Recognition of a helical surface on a Rotaria VWFA domain

A protein surface that mixes hydrocarbon with charge poses a double problem: a partner must cover the nonpolar patches without stranding nearby polar groups away from water. The largely helical site considered here, on a VWFA domain-containing protein from an unclassified Rotaria, was such a surface. Every structure and every effect on binding described below was predicted by computation, not measured.

Target sequence: MSTKSDIVFCIEHTSSIMSYFNQIRTTVLGICVRALATQSDVRIGIIKFRSRHDAWTTQVYGFTQNIDTIQQMLSNDQLGGGSPDEYEAVGDALHEAFNMEWRANNNDQTFNEKLVILITDGAPNGLFTTLNGADPWILSKKFKENNITLVVVGVSESINECDDFYCALAQNTGGQYIPLVNAERIIQNIIYWMMNEETTYNQCFRHIMMKEIEKNSSFRYLYVADRVNGMINECHTINDIRKIFFNHRVSTG

Starting binder, an 89-residue miniprotein: MKDSAEARNLSKEEAYKELEKLFKEMEELVENPGGDDAFSKIIQLFVEISALMNVMEEKYDDFEAEKYYDRLSSLLKKALKKLKERRKQ

Backbone model:
């Protein structure tokens, strides 16, 4: 049996994330090295994103197995942009991830697991204002249909105003929301476990979640479960989520 | 292993001493891996060093984060390349 994995990082590249960027780089590098150290075939892609009103919205770096290439993609020379009046193009980043050249799941008896790791510090476009761009909620459903697991890594306290949305977004795909301080440890162990036990990302995240519930851990799901279930069961678009669950937080937009 | 809470309790002098101690341990393991579980130990040291660096960058305006990132990333890449070389043999 041949186990493979394609992993894509969607990494916010705005000025607001700059003070966390070294932590983000070490987290991404640690995950990549652990994944590439497995005996199975792993490929890594990177997508950088900002807002739609920046000089660029997304930059896509195709799949590679070369750790030196990956490290060069994590350069901080492309940080910038952002505005207090603009929310990040999370949907556009996920749209680019969806359209990556993912390996076929089983045309020759191969088992390819697909993972997207979104790293962001704030609300996506469409959650507190009218959506301009691709809809991340619709894309999470497409991820599920195509066996792409989404993990969301929250960078700072500023994400607390919408981390319940990100819990729901990840859960739609069988993934999880993880604060940055825990991301390297949890995600690299999940990748290692999935590859060595010949299981799926969905099963690994489910198992870890159950163990963390028993240990009273820092998983945000326990804190926001009712809102998360409501979003998943009642909403079809990010506009639905904004109107039903975030209506009181919409201001002059 | 140092986590963020333990790292926050160190004085500046203690933090730098602990950081160098952890780097030396990682460097020694990368050069002389020893057993089959050496790579897992190297990854654990990487996690510990990363956690300490994050706290130091937050607390100390003069912390040279890029320098330590370059050192850490170089060690981790070297560990991976050595692991893959051994597996080809």
């Amino acid at each position: 049996m041949s186990t493979k994995s394609d992993i894509v990082f969607c990494i916010e590249h705005t000025s607001s994330i700059m003070s966390y960027f070294n932590q983000i780089r070490t987290t991404v590098l640690g995950i990549c090295v652990r994944a590439l150290a497995t005996q199975s075939d792993v490929r890594i892609g990177i997508i950088k994103f900002r807002s739609r009103h920046d000089a660029w919205t997304t930059q896509v770096y195709g799949f590679t197995q070369n750790i030196d290439t990956i490290q060069q993609m994590l350069s901080n020379d492309q940080l910038g942009g952002g505005s207090p009046d603009e929310y990040e193009a999370v949907g556009d980043a996920l749209h680019e991830a969806f359209n990556m050249e993912w390996r076929a799941n089983n045309n020759d008896q191969t088992f390819n697991e697909k993972l997207v790791i979104l790293i962001t510090d704030g609300a996506p476009n469409g959650l507190f204002t009218t959506l301009n761009g691709a809809d991340p909620w619709i894309l999470s459903k497409k991820f599920k249909e195509n066996n792409i697991t989404l993990v969301v890594v929250g960078v700072s306290e500023s994400i607390n105003e919408c981390d319940d949305f990100y819990c729901a977004l990840a859960q739609n795909t069988g993934g999880q929301y993880i604060p940055l301080v825990n991301a390297e440890r949890i995600i690299q162990n999940i990748i290692y476990w999935m590859m060595n036990e010949e299981t799926t990302y969905n099963q690994c995240f489910r198992h870890i979640m159950m163990k963390e519930i028993e240990k009273n851990s820092s998983f945000r799901y326990l804190y926001v479960a009712d809102r998360v279930n409501g979003m998943i069961n009642e909403c079809h678009t990010i506009n639905d989520i904004r109107k039903i669950f975030f209506n009181h937080r919409v201001s002059t937009g | 292993m140092k986590d963020s809470a333990e790292a926050r309790n160190l004085s500046k002098e203690e933090a730098y001493k602990e950081l160098e101690k952890l780097f030396k341990e990682m460097e020694e393991l990368v050069e002389n891996p020893g057993g089959d579980d050496a790579f897992s130990k190297i990854i654990q040291l990487f996690v510990e060093i990363s956690a300490l660096m994050n706290v130091m960058e937050e607390k100390y305006d003069d912390f040279e984060a890029e320098k330590y990132y370059d050192r850490l990333s170089s060690l981790l890449k070297k560990a991976l390349k050595k692991l893959k070389e051994r597996r080809k043999q």

The binder presented its third and fourth helices to the target. Each trial mutated the incumbent, the best design so far, and was compared with it.

1. S40E+I43M altered helix 3, where Ser40 grazed the target's Arg34 and Ile43 lay loosely against Val33, Arg34 and Gln188. The pair was predicted to be beneficial and gave the new incumbent. Glu40 formed a salt bridge with Arg34, and Met43 packed against Val33. Longer side chains probably turned glancing contacts into useful ones, although their contributions could not be separated.

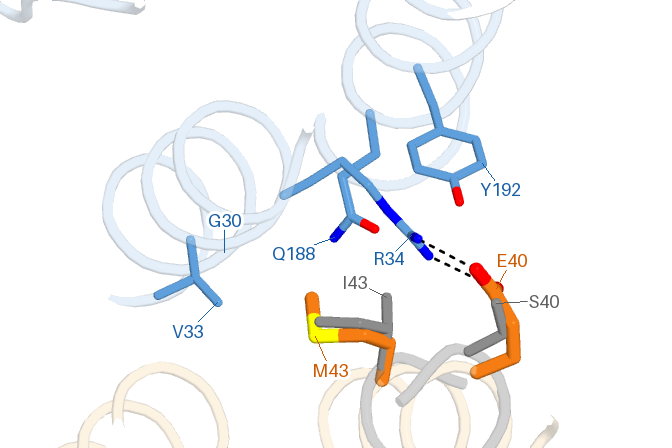
S40E+I43M near the target's Val33, Arg34 and Gln188, with old side chains in gray, new ones in orange and target residues in blue. Dashes in these pictures mark polar contacts in a single prediction; a bond that most other predictions lack is treated as absent in the text.

2. L83F+R87T changed the end of helix 4, where Leu83 rested on the target's Ala37 and Arg87 hydrogen-bonded to that residue's backbone. The calculation was indifferent, and the incumbent stayed. Phe83 still covered Ala37, while Thr87 made no lasting contact. The larger ring reached no new partner, and the hydrogen bond appeared dispensable in this combination.

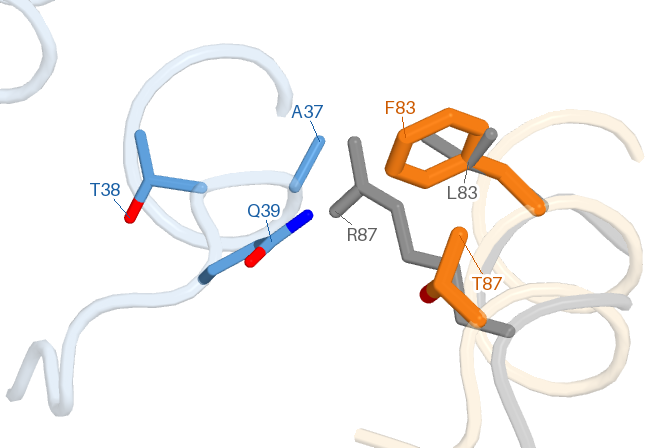
L83F+R87T beside the target's Ala37, Thr38 and Gln39.

3. V47M+K77V involved both helices. Val47 only brushed the target's Glu184, whereas Lys77 packed on Ile67 and Gln71, paired with Asp68 and hydrogen-bonded to Gln71. Predicted affinity was higher, and both mutations were carried forward. Met47 packed against Glu184, Val77 kept only the Ile67 contact, and the binder's Glu66 gained a hydrogen bond to the target's Asn76. Methionine's reach may have helped, and the lysine's polar bonds may have scarcely repaid the cost of shedding water, but neither mutation was tested alone.

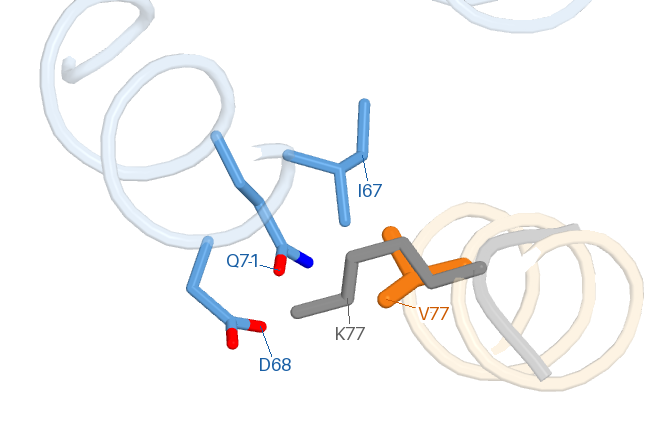
K77V facing the target's Ile67, Asp68 and Gln71.

4. S50T+S73M replaced Ser50, in slight contact with the target's Thr26, and Ser73, which hydrogen-bonded to Gln71. The design ranked about level with the incumbent and was set aside. Thr50 remained marginal, but Met73 packed on the target's Arg25, Thr26 and Leu29. The binder's Tyr69 shifted from Arg25 to Asn22, its Asp70 paired with Arg25, and its Val77 reached Leu29. These gains may simply have balanced the lost hydrogen bond and tyrosine packing.

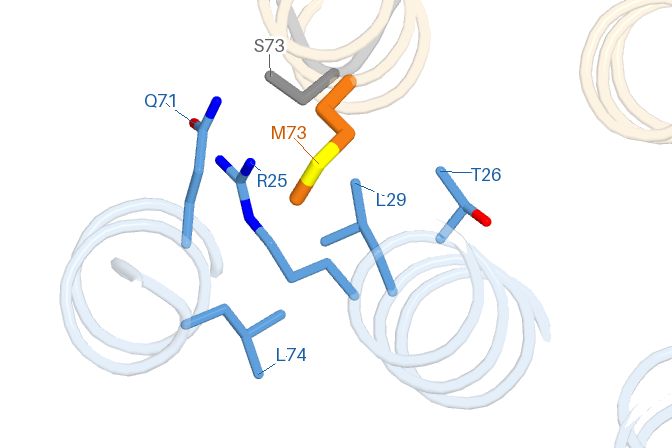
S73M among the target's Arg25, Thr26, Leu29, Gln71 and Leu74.

5. E66Q+S73M removed the charge of Glu66, which bridged to the target's Arg25 and bonded to Asn76, along with the Ser73 hydroxyl directed at Gln71. The combination was predicted to be neutral and was not retained. Gln66 only skimmed Asn22 and Arg25, while Met73 lay against the target's Arg25, Thr26, Leu29 and Leu74. On the binder, Met43 packed on Val33, Tyr69 again moved to Asn22, and Asp70 paired with Arg25, perhaps standing in for Glu66.

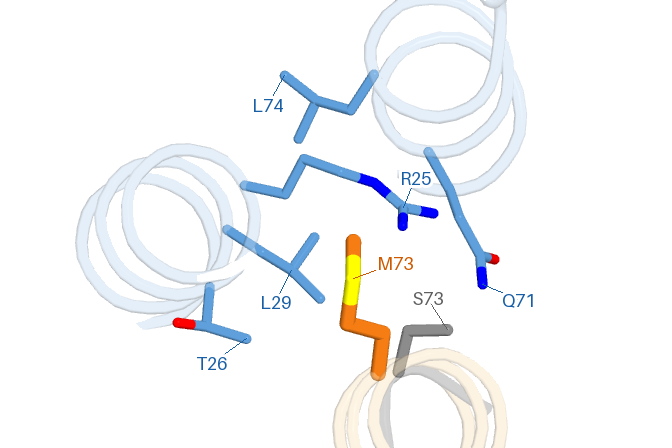
S73M with the target's Arg25, Thr26, Leu29, Gln71 and Leu74.

6. S73M+K84Q exchanged the same serine, the partner of the target's Gln71, together with Lys84, which packed on Leu36. The modelled interface neither improved nor deteriorated appreciably, so the incumbent stood. Gln84 held Leu36 only loosely, and Met73 and its neighbors rearranged as in trial 4. With different accompanying mutations giving the same result, methionine at 73 looked like an alternative fit of similar merit.

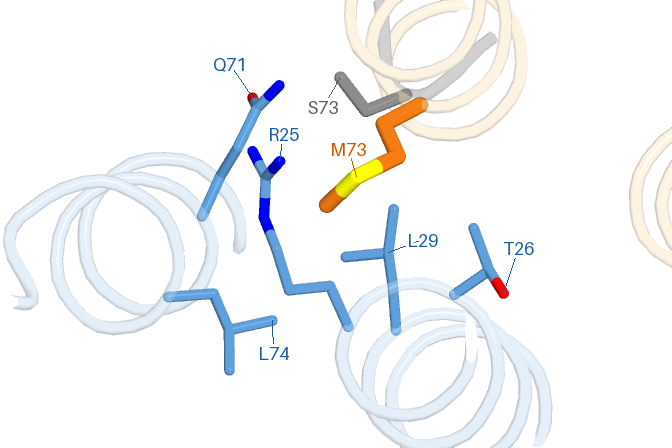
S73M set against the target's Arg25, Thr26, Leu29, Gln71 and Leu74.

7. A51S+E57N changed Ala51, which had no stable target contact, and Glu57, which packed on and hydrogen-bonded to the target's Asn22. Predicted affinity was essentially unchanged, and neither mutation was kept. Ser51 stayed out of contact, the shorter Asn57 merely grazed Ser19, and the binder's Met47 lost its packing on Glu184. Neither the Asn22 bond nor that packing seemed essential, which cautioned against crediting trial 3 to Met47 alone.

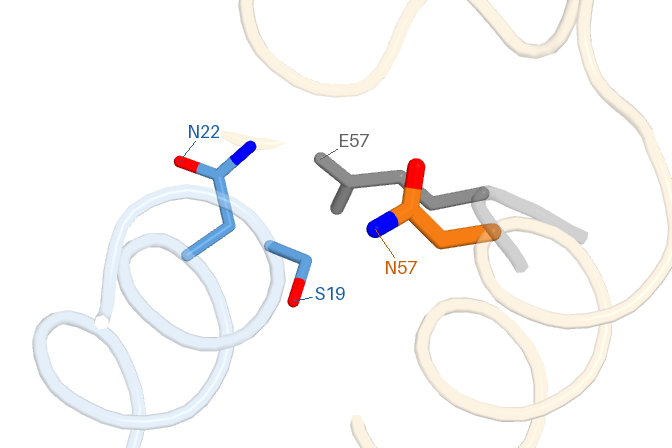
E57N near the target's Ser19 and Asn22.

8. L29A+N54D shortened the binder's own Leu29, on helix 2 and without steady target contact, and placed a charge at Asn54, which lay against the target's Gln23. The calculation showed no clear preference, leaving the incumbent in place. Ala29 remained clear of the target, and Asp54 packed on Gln23 as before. Similar shape probably sufficed beside an uncharged partner.

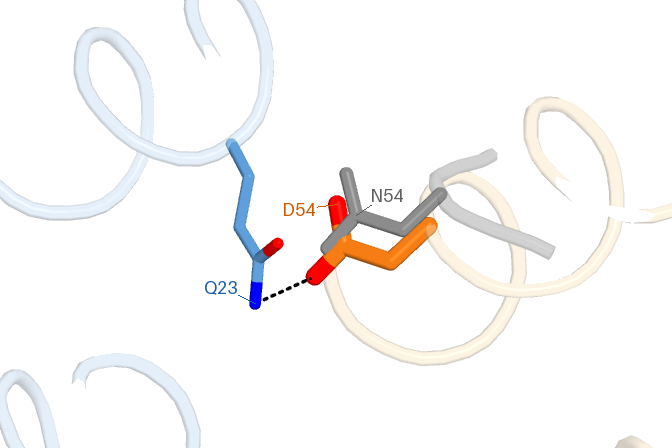
N54D next to the target's Gln23.

9. S50T+D61G revisited Ser50, at the margin of the target's Thr26, and replaced Asp61, a loop residue with no regular target partner. The variant ranked alongside the incumbent and was not adopted. Thr50 now packed on Thr26, while Gly61 made no persistent contact. An added methyl group was presumably too small a change to register.

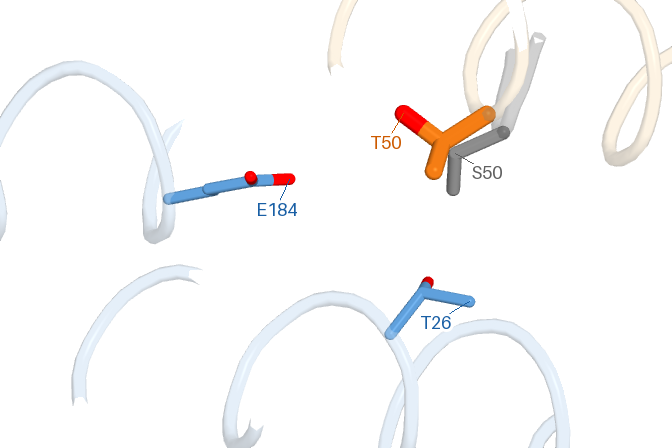
S50T near the target's Thr26 and Glu184.

10. F39I+S74Y mutated the binder's Phe39, which covered the target's Val33 and Ala37, and its Ser74, which brushed Gln71. The pair was predicted to be deleterious and was discarded. Ile39 retained only Ala37, and Tyr74 came into no firmer contact than the serine. Elsewhere, the binder lost the hydrogen bonds of Glu66 to Asn76 and Ser73 to Gln71, and the packing of Leu83 on Ala37. Removing the ring may have loosened the seating of helix 4, though the bulky tyrosine could also have been responsible.

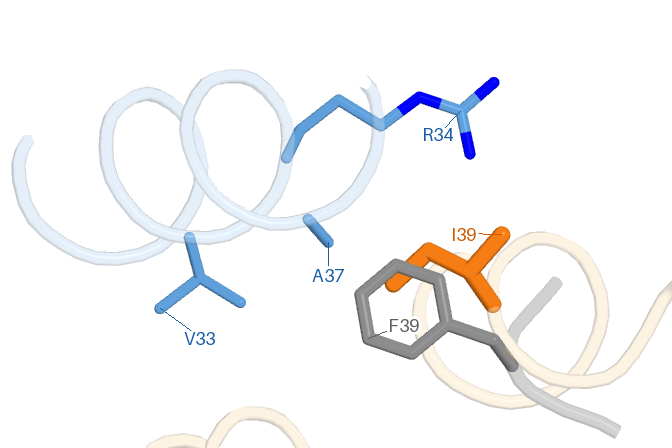
F39I over the target's Val33, Arg34 and Ala37.

11. N9K+F46Y changed Asn9, on helix 1 and out of contact, and Phe46, which packed on the target's Thr26, Gly30 and Glu184. The predicted effect was neutral, and the incumbent remained. Lys9 found no partner. Tyr46 preserved the ring's contacts and added a hydrogen bond to the Thr26 backbone. Glycine, lacking a side chain, left room for either ring, and the new bond may only have repaid desolvation of the hydroxyl.

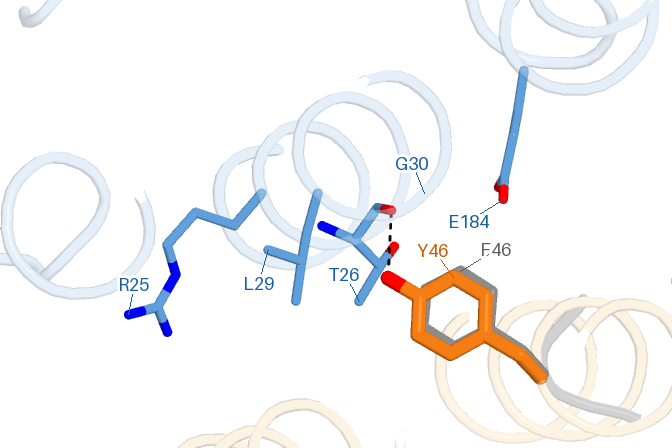
F46Y with the target's Arg25, Thr26, Leu29, Gly30 and Glu184.

12. E40D+R87T shortened Glu40, the salt-bridge partner of the target's Arg34, and replaced Arg87, which bonded to the Ala37 backbone and packed on Gln39. The design ranked neither clearly higher nor lower and was passed over. Asp40 kept the salt bridge, suggesting that a flexible arginine could accommodate either acid. Thr87 again lost touch with the target at no evident cost.

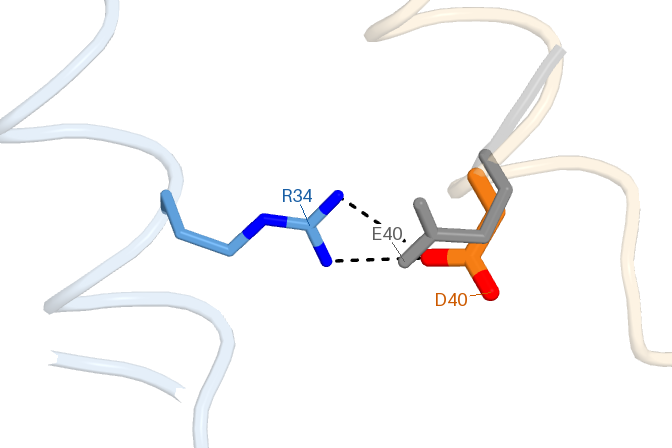
E40D opposite the target's Arg34.

13. M43G+S73R removed the side chain of Met43, which in the incumbent packed on the target's Arg34, and replaced Ser73, still bonded to Gln71. The modelled interface deteriorated, and the mutations were dropped. Gly43 made no stable contact, while Arg73 packed on the target's Leu29 but brought positive charge close to Arg25. The binder's Tyr69 moved from Arg25 to Asn22, and its Glu66 lost Asn76. Since methionine had been tolerated at 73, repulsion was a likelier fault than bulk. Lost packing and glycine's poor helix propensity at 43 could equally have contributed.

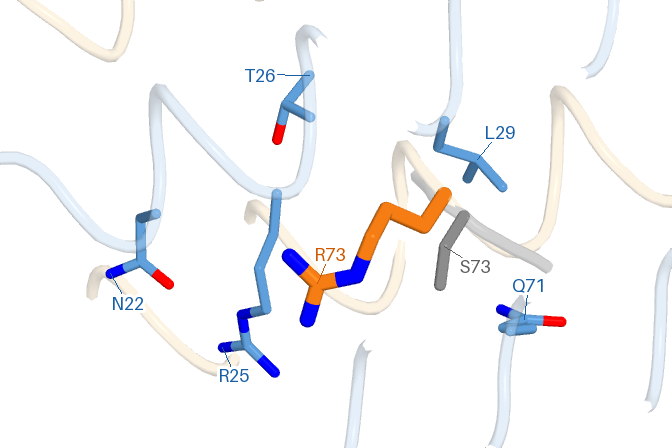
S73R among the target's Asn22, Arg25, Thr26, Leu29 and Gln71.

14. F39A+E66R truncated Phe39, which lay over the target's Val33 and Ala37, and reversed the charge of Glu66, the partner of Arg25 and Asn76. This pair was disfavored by the calculation and was not kept. Ala39 lost contact, and Arg66 only grazed Asn22. The binder's Met47 reached Arg185 and its Tyr69 shifted from Arg25 to Asn22, while Ser73 lost Gln71 and Leu83 lost Ala37. The latter losses echoed trial 10 and pointed to Phe39, although a positive charge near Arg25 was also a plausible cause.

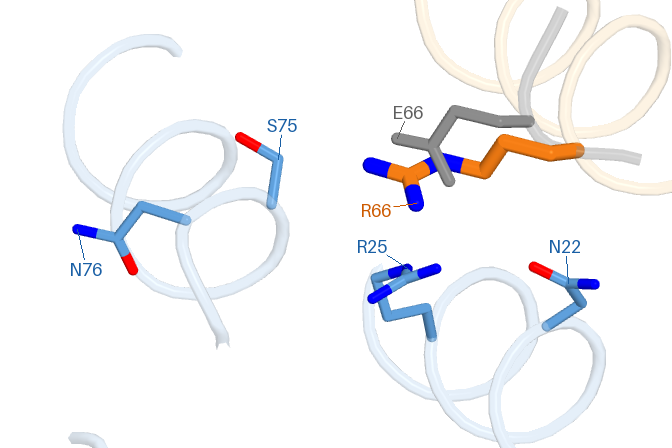
E66R near the target's Asn22, Arg25, Ser75 and Asn76.

The best design was therefore that of trial 3, carrying S40E+I43M+V47M+K77V. It ranked higher than the start, and its interface was predicted with confidence.

Final sequence: MKDSAEARNLSKEEAYKELEKLFKEMEELVENPGGDDAFEKIMQLFMEISALMNVMEEKYDDFEAEKYYDRLSSLLVKALKKLKERRKQ

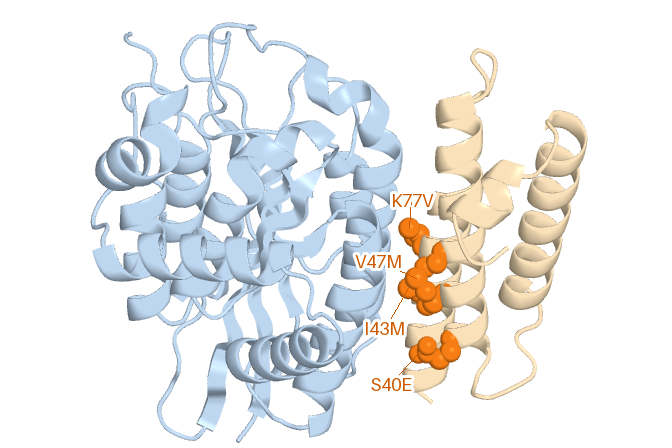
The final complex, with the target in pale blue, the binder in pale orange and side chains that differ from the start as orange spheres.

The predictions favored a nonpolar center with complementary charges around it. The binder's Phe39, Leu76, Val77, Leu80 and Leu83 covered the patch formed by the target's Leu29, Val33, Leu36, Ala37 and Ile67. An aromatic ring at binder position 46 lay over Gly30, and the favored design had methionines at 43 and 47. Binder acids at 40 and 66 met Arg34 and Arg25, and Lys81 met Asp68. Tyr69, Leu76, Leu80 and Lys81 were never varied, so their roles rested on modelled contacts alone.

Either acid served at binder position 40, either serine or methionine at 73, and glutamine at 66 in the presence of Met73. The substitutions tried at 50, 54, 57, 83, 84 and 87 made little predicted difference. Although each was tested only as part of a pair, the changes the predictions argued against were shrinking Phe39, stripping position 43 to glycine, placing arginine at 66 or 73 near the target's Arg25 and, possibly, adding a bulky ring at 74.